# Substitutions in a minibinder against a RelE/ParE family toxin

The target is a type II toxin-antitoxin system RelE/ParE family toxin from Cellvibrio.

Target sequence: MRYRISHEASMDLARIYWHGAAKFGEQQAERYYQLLIEQFEKISNAPLAFQSVNNVREGYRRSVCGADSIYYRISNQDGAVEIMRILGRQDLSENL

Starting binder: QELEEELKKAVRFFRRFAILLARIPVKSKEDFEIALDDLIDFAASIGGGDGEANYEKLKKAFKKYAEKALEEREKQ

Predicted complex (target, then binder):
């Protein structure tokens, strides 16, 4: 199973990388970025293994990586995993 | 100086993250172009602060690097 990332989630990644680089340094931001990419791969390999969050957004699932939640869905069109948002815990209530 | 350091950070951030972004799977070429435009705006606002001339100068520079990233993606 393949995955793809939305432009909204792409900007979530950019903000996470920038803040991580500013706070912890570029090397640490790189390591965390790789952890997020690895989690996308884990999601794509077992898309039903992670928690449904229909009470937050219909059809979405959530996988935790570090301090962030990865929100994704499975496309009805071709079955691909679509990474929709990557949000911190507080962002969960305000941006979904 | 302080402005020069912020500019250097914004340039390093954009160069590095544009490369990373070009390597992840996206929904379409159009979706990638939207993400890249948003990245340009984000990085230019960080490096330019309130200076409109700096912001526009950074946008032009980042657009040049973005064109290279698009060319590399199309070659693959």
């Amino acid at each position: 199973m393949r995955y793809r990332i939305s432009h909204e989630a792409s900007m979530d990644l950019a903000r996470i990388y920038w803040h991580g680089a500013a706070k912890f340094g570029e090397q640490q931001a790189e390591r965390y970025y790789q952890l997020l990419i690895e989690q996308f791969e884990k999601i794509s390999n077992a898309p039903l293994a992670f928690q449904s969050v229909n009470n937050v957004r219909e059809g979405y699932r959530r996988s935790v990586c570090g301090a962030d939640s990865i929100y994704y869905r499975i496309s009805n069109q071709d079955g691909a995993v679509e990474i929709m948002r990557i949000l911190g815990r507080q962002d969960l209530s305000e941006n979904l | 100086q302080e402005l020069e350091e912020e500019l250097k950070k914004a340039v390093r951030f954009f160069r590095r993250f544009a490369i990373l972004l070009a390597r992840i799977p996206v929904k379409s070429k159009e979706d990638f172009e939207i993400a890249l435009d948003d990245l340009i705006d984000f990085a230019a606002s960080i490096g330019g602060g309130d200076g409109e001339a700096n912001y526009e100068k950074l946008k032009k520079a980042f657009k040049k690097y973005a064109e290279k990233a698009l060319e590399e993606r199309e070659k693959q």

Every structure and outcome described here was computed, and no binding was measured.

## F17R/I24E

This design came out far behind its parent, the starting binder, in the prediction. Binder F17 had rested against target L13, A14, Y17 and Y33, and binder I24 against target I5, Y33 and I37. With both charged, no reliable complex was modelled, probably because these largely nonpolar surfaces offered little compensation for burying a charge.

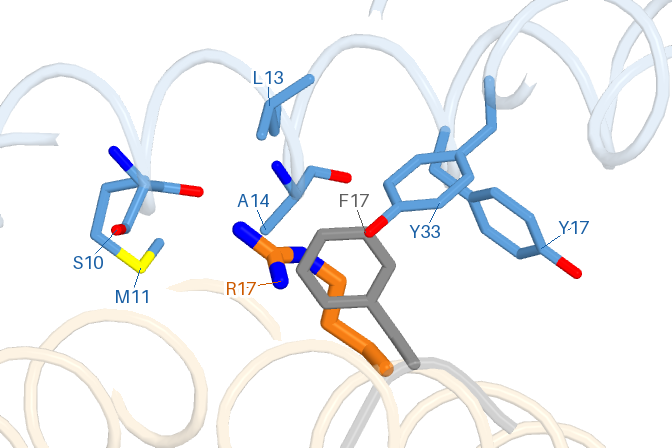
F17R (old side chain gray, new orange) is overlaid on the parent's pose near target L13, A14, Y17 and Y33 (blue). These views use one predicted model apiece and draw its polar contacts as dashes; a bond that most other predictions lack is treated as absent in the text.

## I24D/K27Q

The prediction put this pair far behind the parent, with no dependable placement on the target. Aspartate brought a short, charged side chain to the hydrophobic site of binder I24, while glutamine replaced a lysine lying against target R4 and S6. This design alone could not separate their effects.

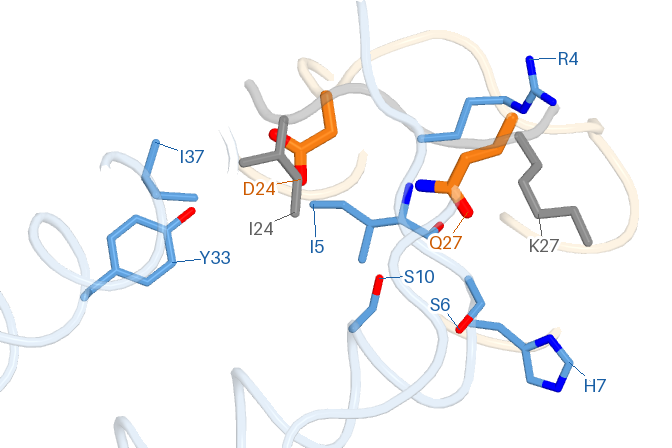
I24D/K27Q is shown with target R4, I5, S6, Y33 and I37.

## P25Q

On its own, P25Q came out far behind in the prediction and left the binding mode uncertain. Binder P25 had packed against target Y3 and formed a backbone-to-backbone hydrogen bond with target I5. Proline's rigid ring may have held the loop in shape for that pairing.

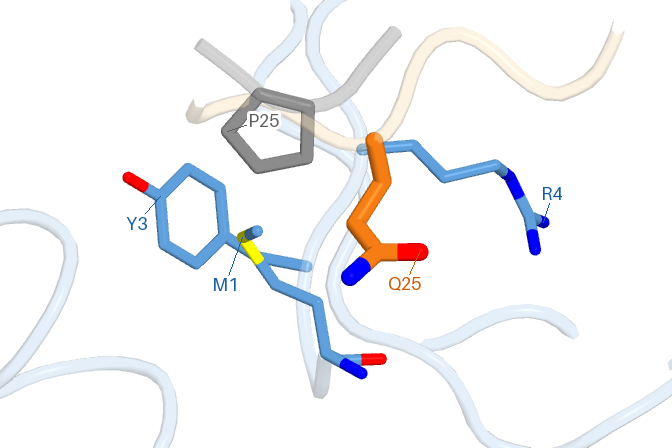
P25Q is shown with target M1, Y3 and R4.

## K27Q/I46Q

This design came out ahead in the prediction and became the parent. Binder K27 had sat near the like charge of target R73; neutral Q27 touched target I5 and S6 and made a backbone hydrogen bond with I5. In helix 2, Q46 kept isoleucine's contact with target W18 and added a hydrogen bond to it, although binder D31 lost its bond to the target H7 backbone.

Either substitution could have supplied the gain. The tolerance of K27Q here suggested that I24D had caused the earlier setback.

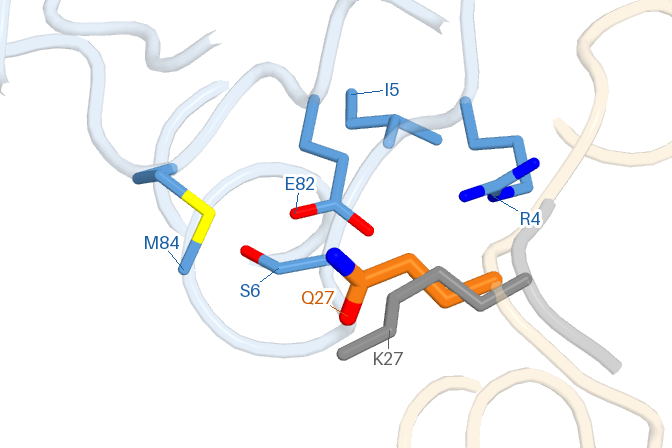
K27Q is shown with target R4, I5, S6 and E82.

## F13K/P25L

Together these fell far behind the parent in the prediction, yielding no convincing complex. Binder F13 had lain against target A14, Y17 and W18, a surface seemingly better suited to a ring than to lysine's charge. P25L removed the loop proline as well, so either could have been responsible.

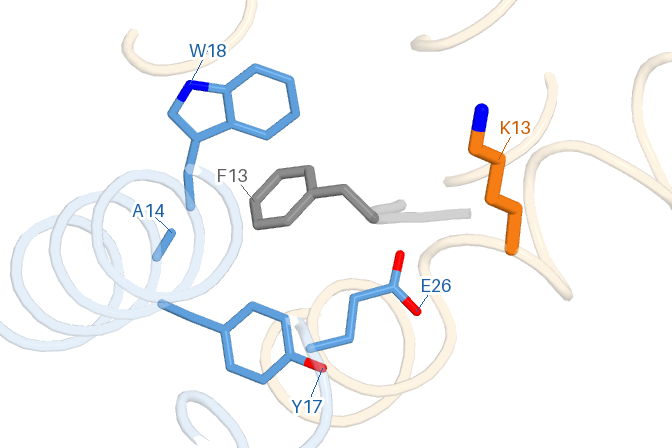
F13K is overlaid on the parent's pose beside target A14, Y17, W18 and E26.

## Q27R

Arginine came out ahead in the prediction and was carried forward alongside Q46. Binder residue 27 gave up its backbone bond with target I5, but packed against target R4 and S6 and formed a salt bridge with target E8. Binder P25 also gained contact with R4. The positive charge near target R73 returned, so simple charge removal was evidently unnecessary; arginine's ability to reach an acidic partner may have mattered more.

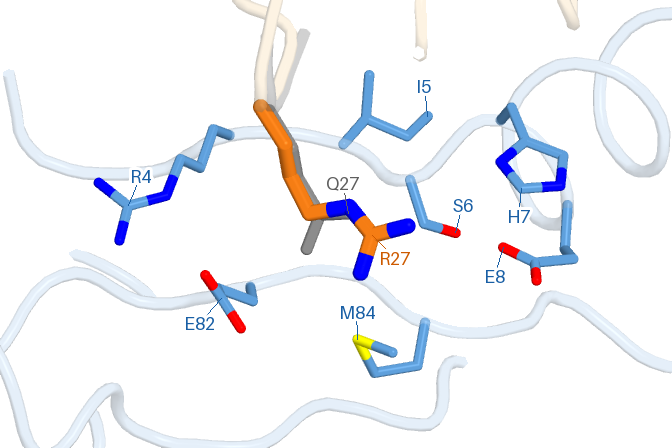
Q27R is shown with target R4, S6, E8 and E82.

## R12M/L20V

In the prediction, this design finished far behind the parent and had no well-defined pose. Methionine could not keep the salt bridge from binder R12 to target E26. Valine, shorter and less favorable in a helix, replaced the binder leucine that had met target Y17 and Y33. Both losses were plausible causes.

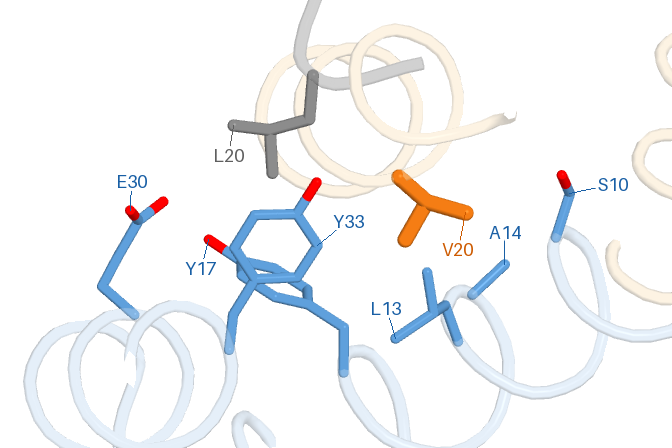
L20V is overlaid on the parent's pose near target L13, Y17, E30 and Y33.

## A43N

A43N came out far behind in the prediction, with no trustworthy docking arrangement. Binder A43 had made no persistent contact with the target, so lost contacts did not explain the result. Asparagine, which is polar and a poor helix former, may have disturbed helix 2.

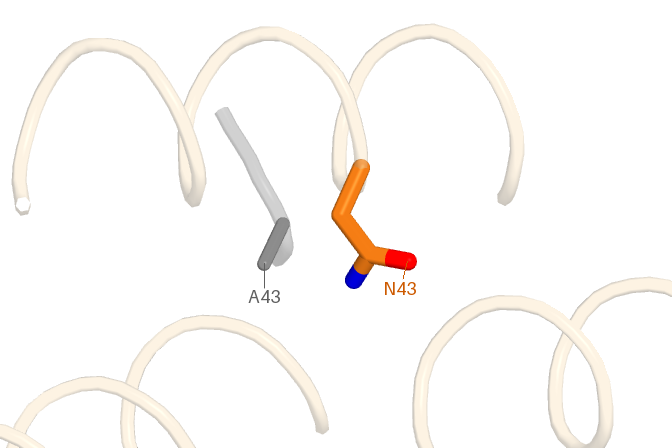
A43N is overlaid on the parent's pose, with no target residue near enough to draw.

## F13K

This single substitution landed far behind the parent in the prediction. Replacing the binder ring beside target A14, Y17 and W18 with lysine was enough to leave the complex unresolved, even with P25 intact. The site appeared to need a hydrophobic side chain.

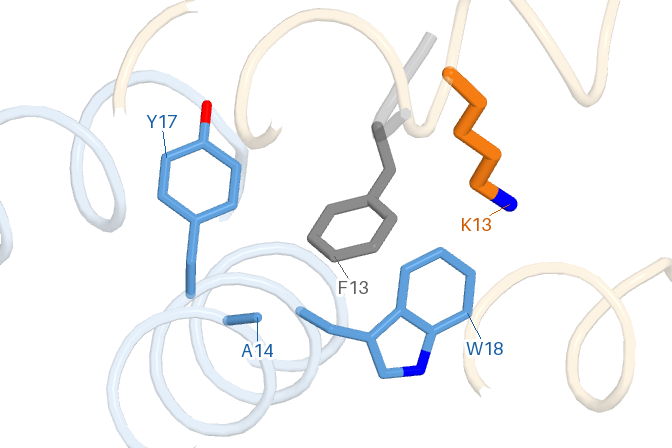
F13K is overlaid on the parent's pose with target A14, Y17 and W18.

## L21A

The prediction placed L21A far behind, and no clear binding mode remained. Binder L21 had touched only target S10, a modest contact for so large an effect. Its bulk may also have supported the binder's own packing near the end of helix 1.

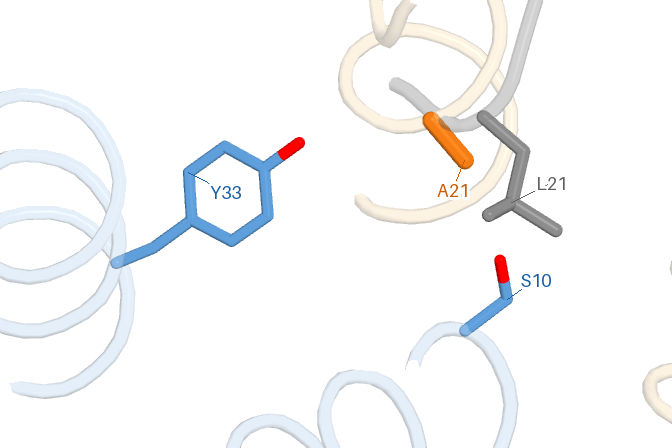
L21A is shown with target S10 and Y33.

## L20Y/P25F

The two aromatic substitutions came out far behind the parent in the prediction, without a credible pose. Tyrosine may have crowded the site of binder L20 against target Y17 and Y33. Phenylalanine removed the proline beside target Y3, R4 and I5, and with it, presumably, a restraint on the loop.

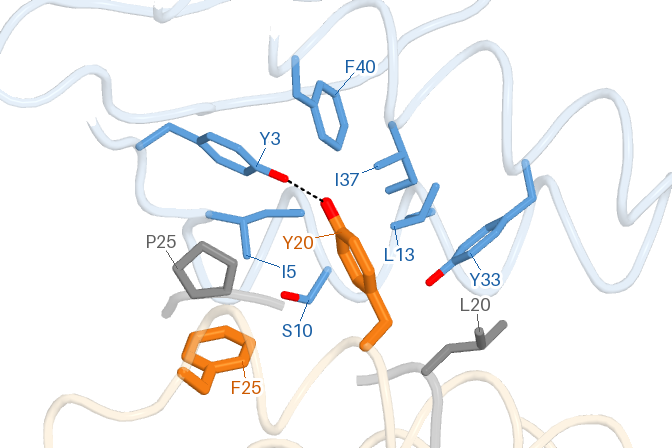
L20Y/P25F is shown with target Y3, I5, L13, Y33 and I37.

## V26R

V26R came out behind in the prediction. Binder V26 had only grazed target R4 and I5, whereas arginine packed against I5 and hydrogen-bonded to target S10. Elsewhere, binder F13 traded target A14 for A21, binder K9 left target W18 as binder F14 met it, and binder D31 lost its hydrogen bond to target H7. The local gain apparently did not pay for this rearrangement.

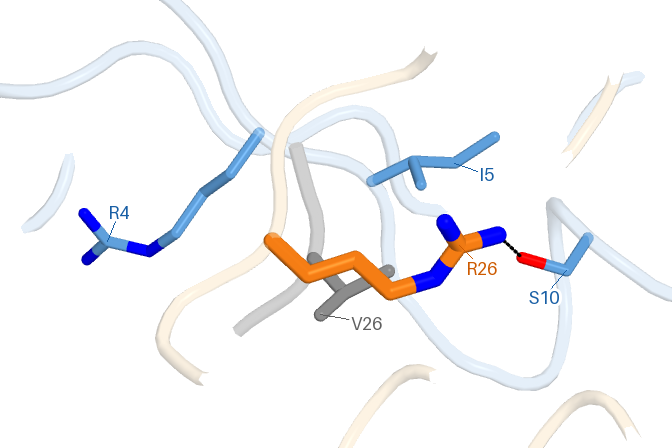
V26R is shown with target R4, I5 and S10.

## E30V/A35Y

This pair came out far ahead in the prediction and became the parent. Binder A35 had touched only target H7. Tyrosine extended across target I5, S6, H7 and S10 and hydrogen-bonded to the backbone of I5 and H7, combining a broad ring with a polar tip. Binder F13 shifted from target A14 and Y17 toward A21, A22 and E26.

Binder residue 30 had no lasting target contact as either glutamate or valine. Y35 was therefore the likelier source of the gain, although neither substitution was tested alone.

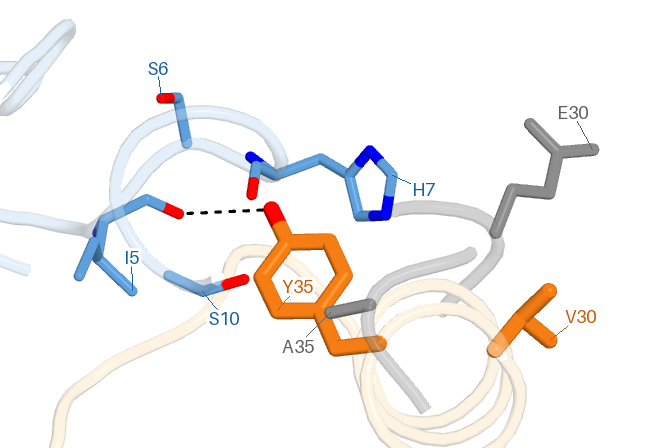
E30V/A35Y is shown with target I5, S6, H7 and S10.

## Q46W

Tryptophan fell behind the parent in the prediction. Like glutamine, it packed against target W18, but binder F13 moved back toward target Y17 and away from A21 and A22, and binder R12 lost its packing on target E26. The larger ring may have shifted how the helices sat around W18.

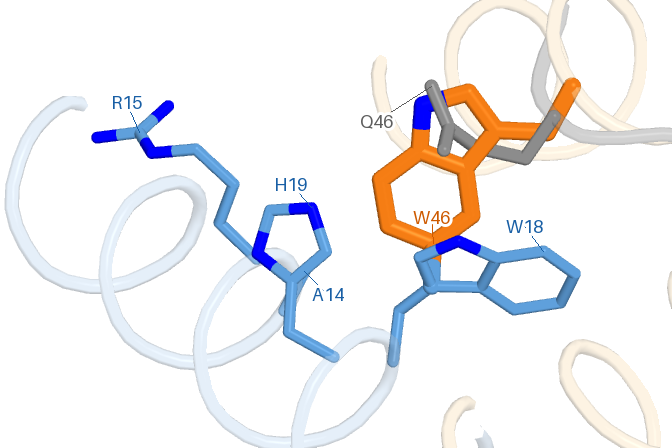
Q46W is shown with target A14, R15, W18 and H19.

## A43N

In this parent too, A43N came out far behind in the prediction, leaving the binder's position uncertain. Binder A43 now touched target W18, so a polar amide would have met an aromatic surface. Because the same outcome had occurred without that contact, an effect on the binder's helix remained plausible.

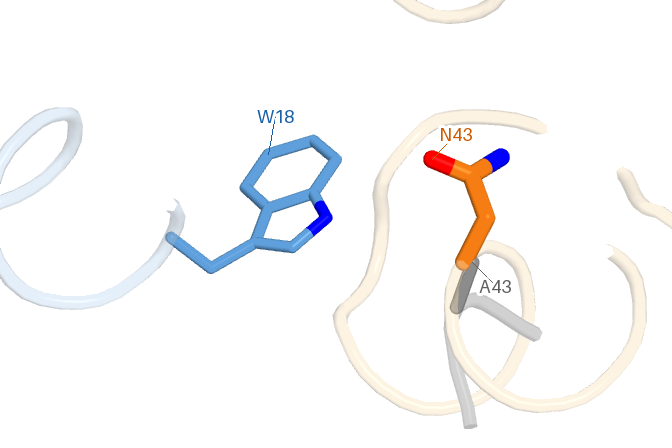
A43N is shown beside target W18.

## F13L/A43W

The prediction ranked this design behind the parent, although the complex held together. Binder L13 kept phenylalanine's contacts with target W18, A21 and E26 but lost A22. Binder W43 reached beyond W18 to target A14 and Y17, while binder F14 and F17 lost W18, suggesting competition for the same surface. Neither substitution was isolated, but both positions appeared to tolerate these hydrophobic residues better than the polar ones tried earlier.

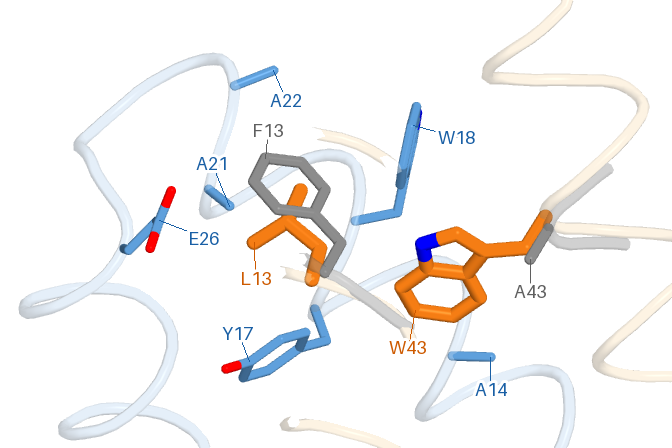
F13L/A43W is shown with target A14, Y17, W18, A21, A22 and E26.

## R23K/P25L

This design came out far behind in the prediction, with no reliable complex. R23K conserved the charge at a binder position lacking stable target contact. P25L was the stronger suspect, since it altered the loop beside target Y3, R4 and I5, and every design lacking that proline had fared similarly.

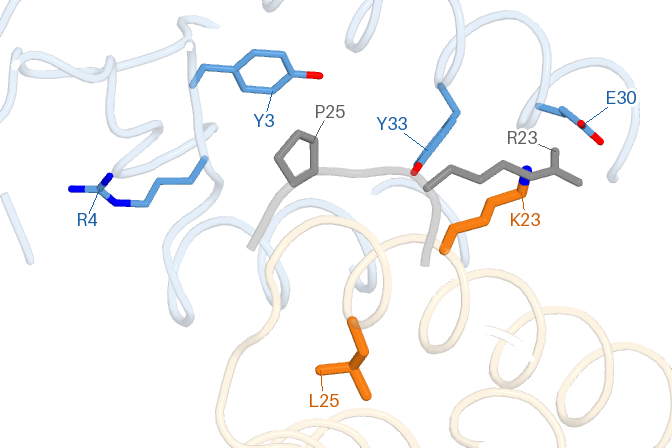
R23K/P25L is overlaid on the parent's pose near target Y3, R4, E30 and Y33.

## The resulting binder

The best design carried K27R/E30V/A35Y/I46Q. It came out far ahead of the starting binder in the prediction, with a confidently modelled interface.

Final binder: QELEEELKKAVRFFRRFAILLARIPVRSKVDFEIYLDDLIDFAASQGGGDGEANYEKLKKAFKKYAEKALEEREKQ

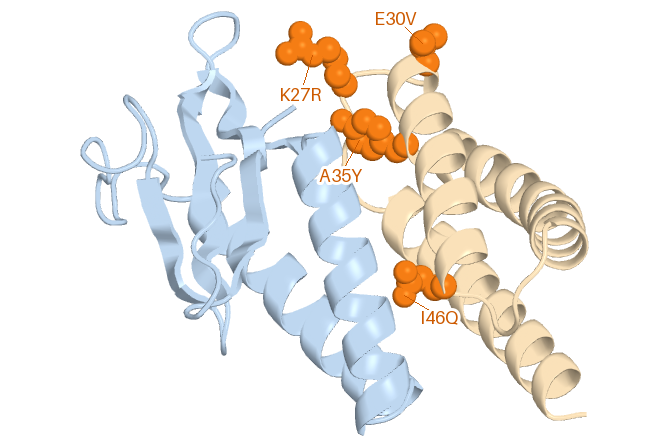
The whole complex is shown with the target pale blue, the binder pale orange and the substituted side chains as orange spheres.

## What the target wants from a binder

The predictions favored hydrophobic side chains along the target's helices: binder F13 by target W18, A21 and A22, F17 by target L13, Y17 and Y33, L20 by target Y33, and I24 by target I5, Y33 and I37. Binder F14, L39, F42, A43 and Q46 also surrounded target W18. Salt bridges ran from binder R12 and R16 to target E26 and E30.

Along the target's N-terminal segment, they favored binder P25 with its backbone bond to target I5, and arginine at binder position 27, whose acidic partner in the final model was target E82. Tyrosine at binder position 35, introduced together with V30, supplied both packing and hydrogen bonds to the target backbone.

They disfavored designs that put charge at binder positions 13, 17 or 24, replaced P25 or resized L20, though several of these changes were tested only in pairs. Alanine at 21, arginine at 26, asparagine at 43 and tryptophan at 46 were each disfavored on their own.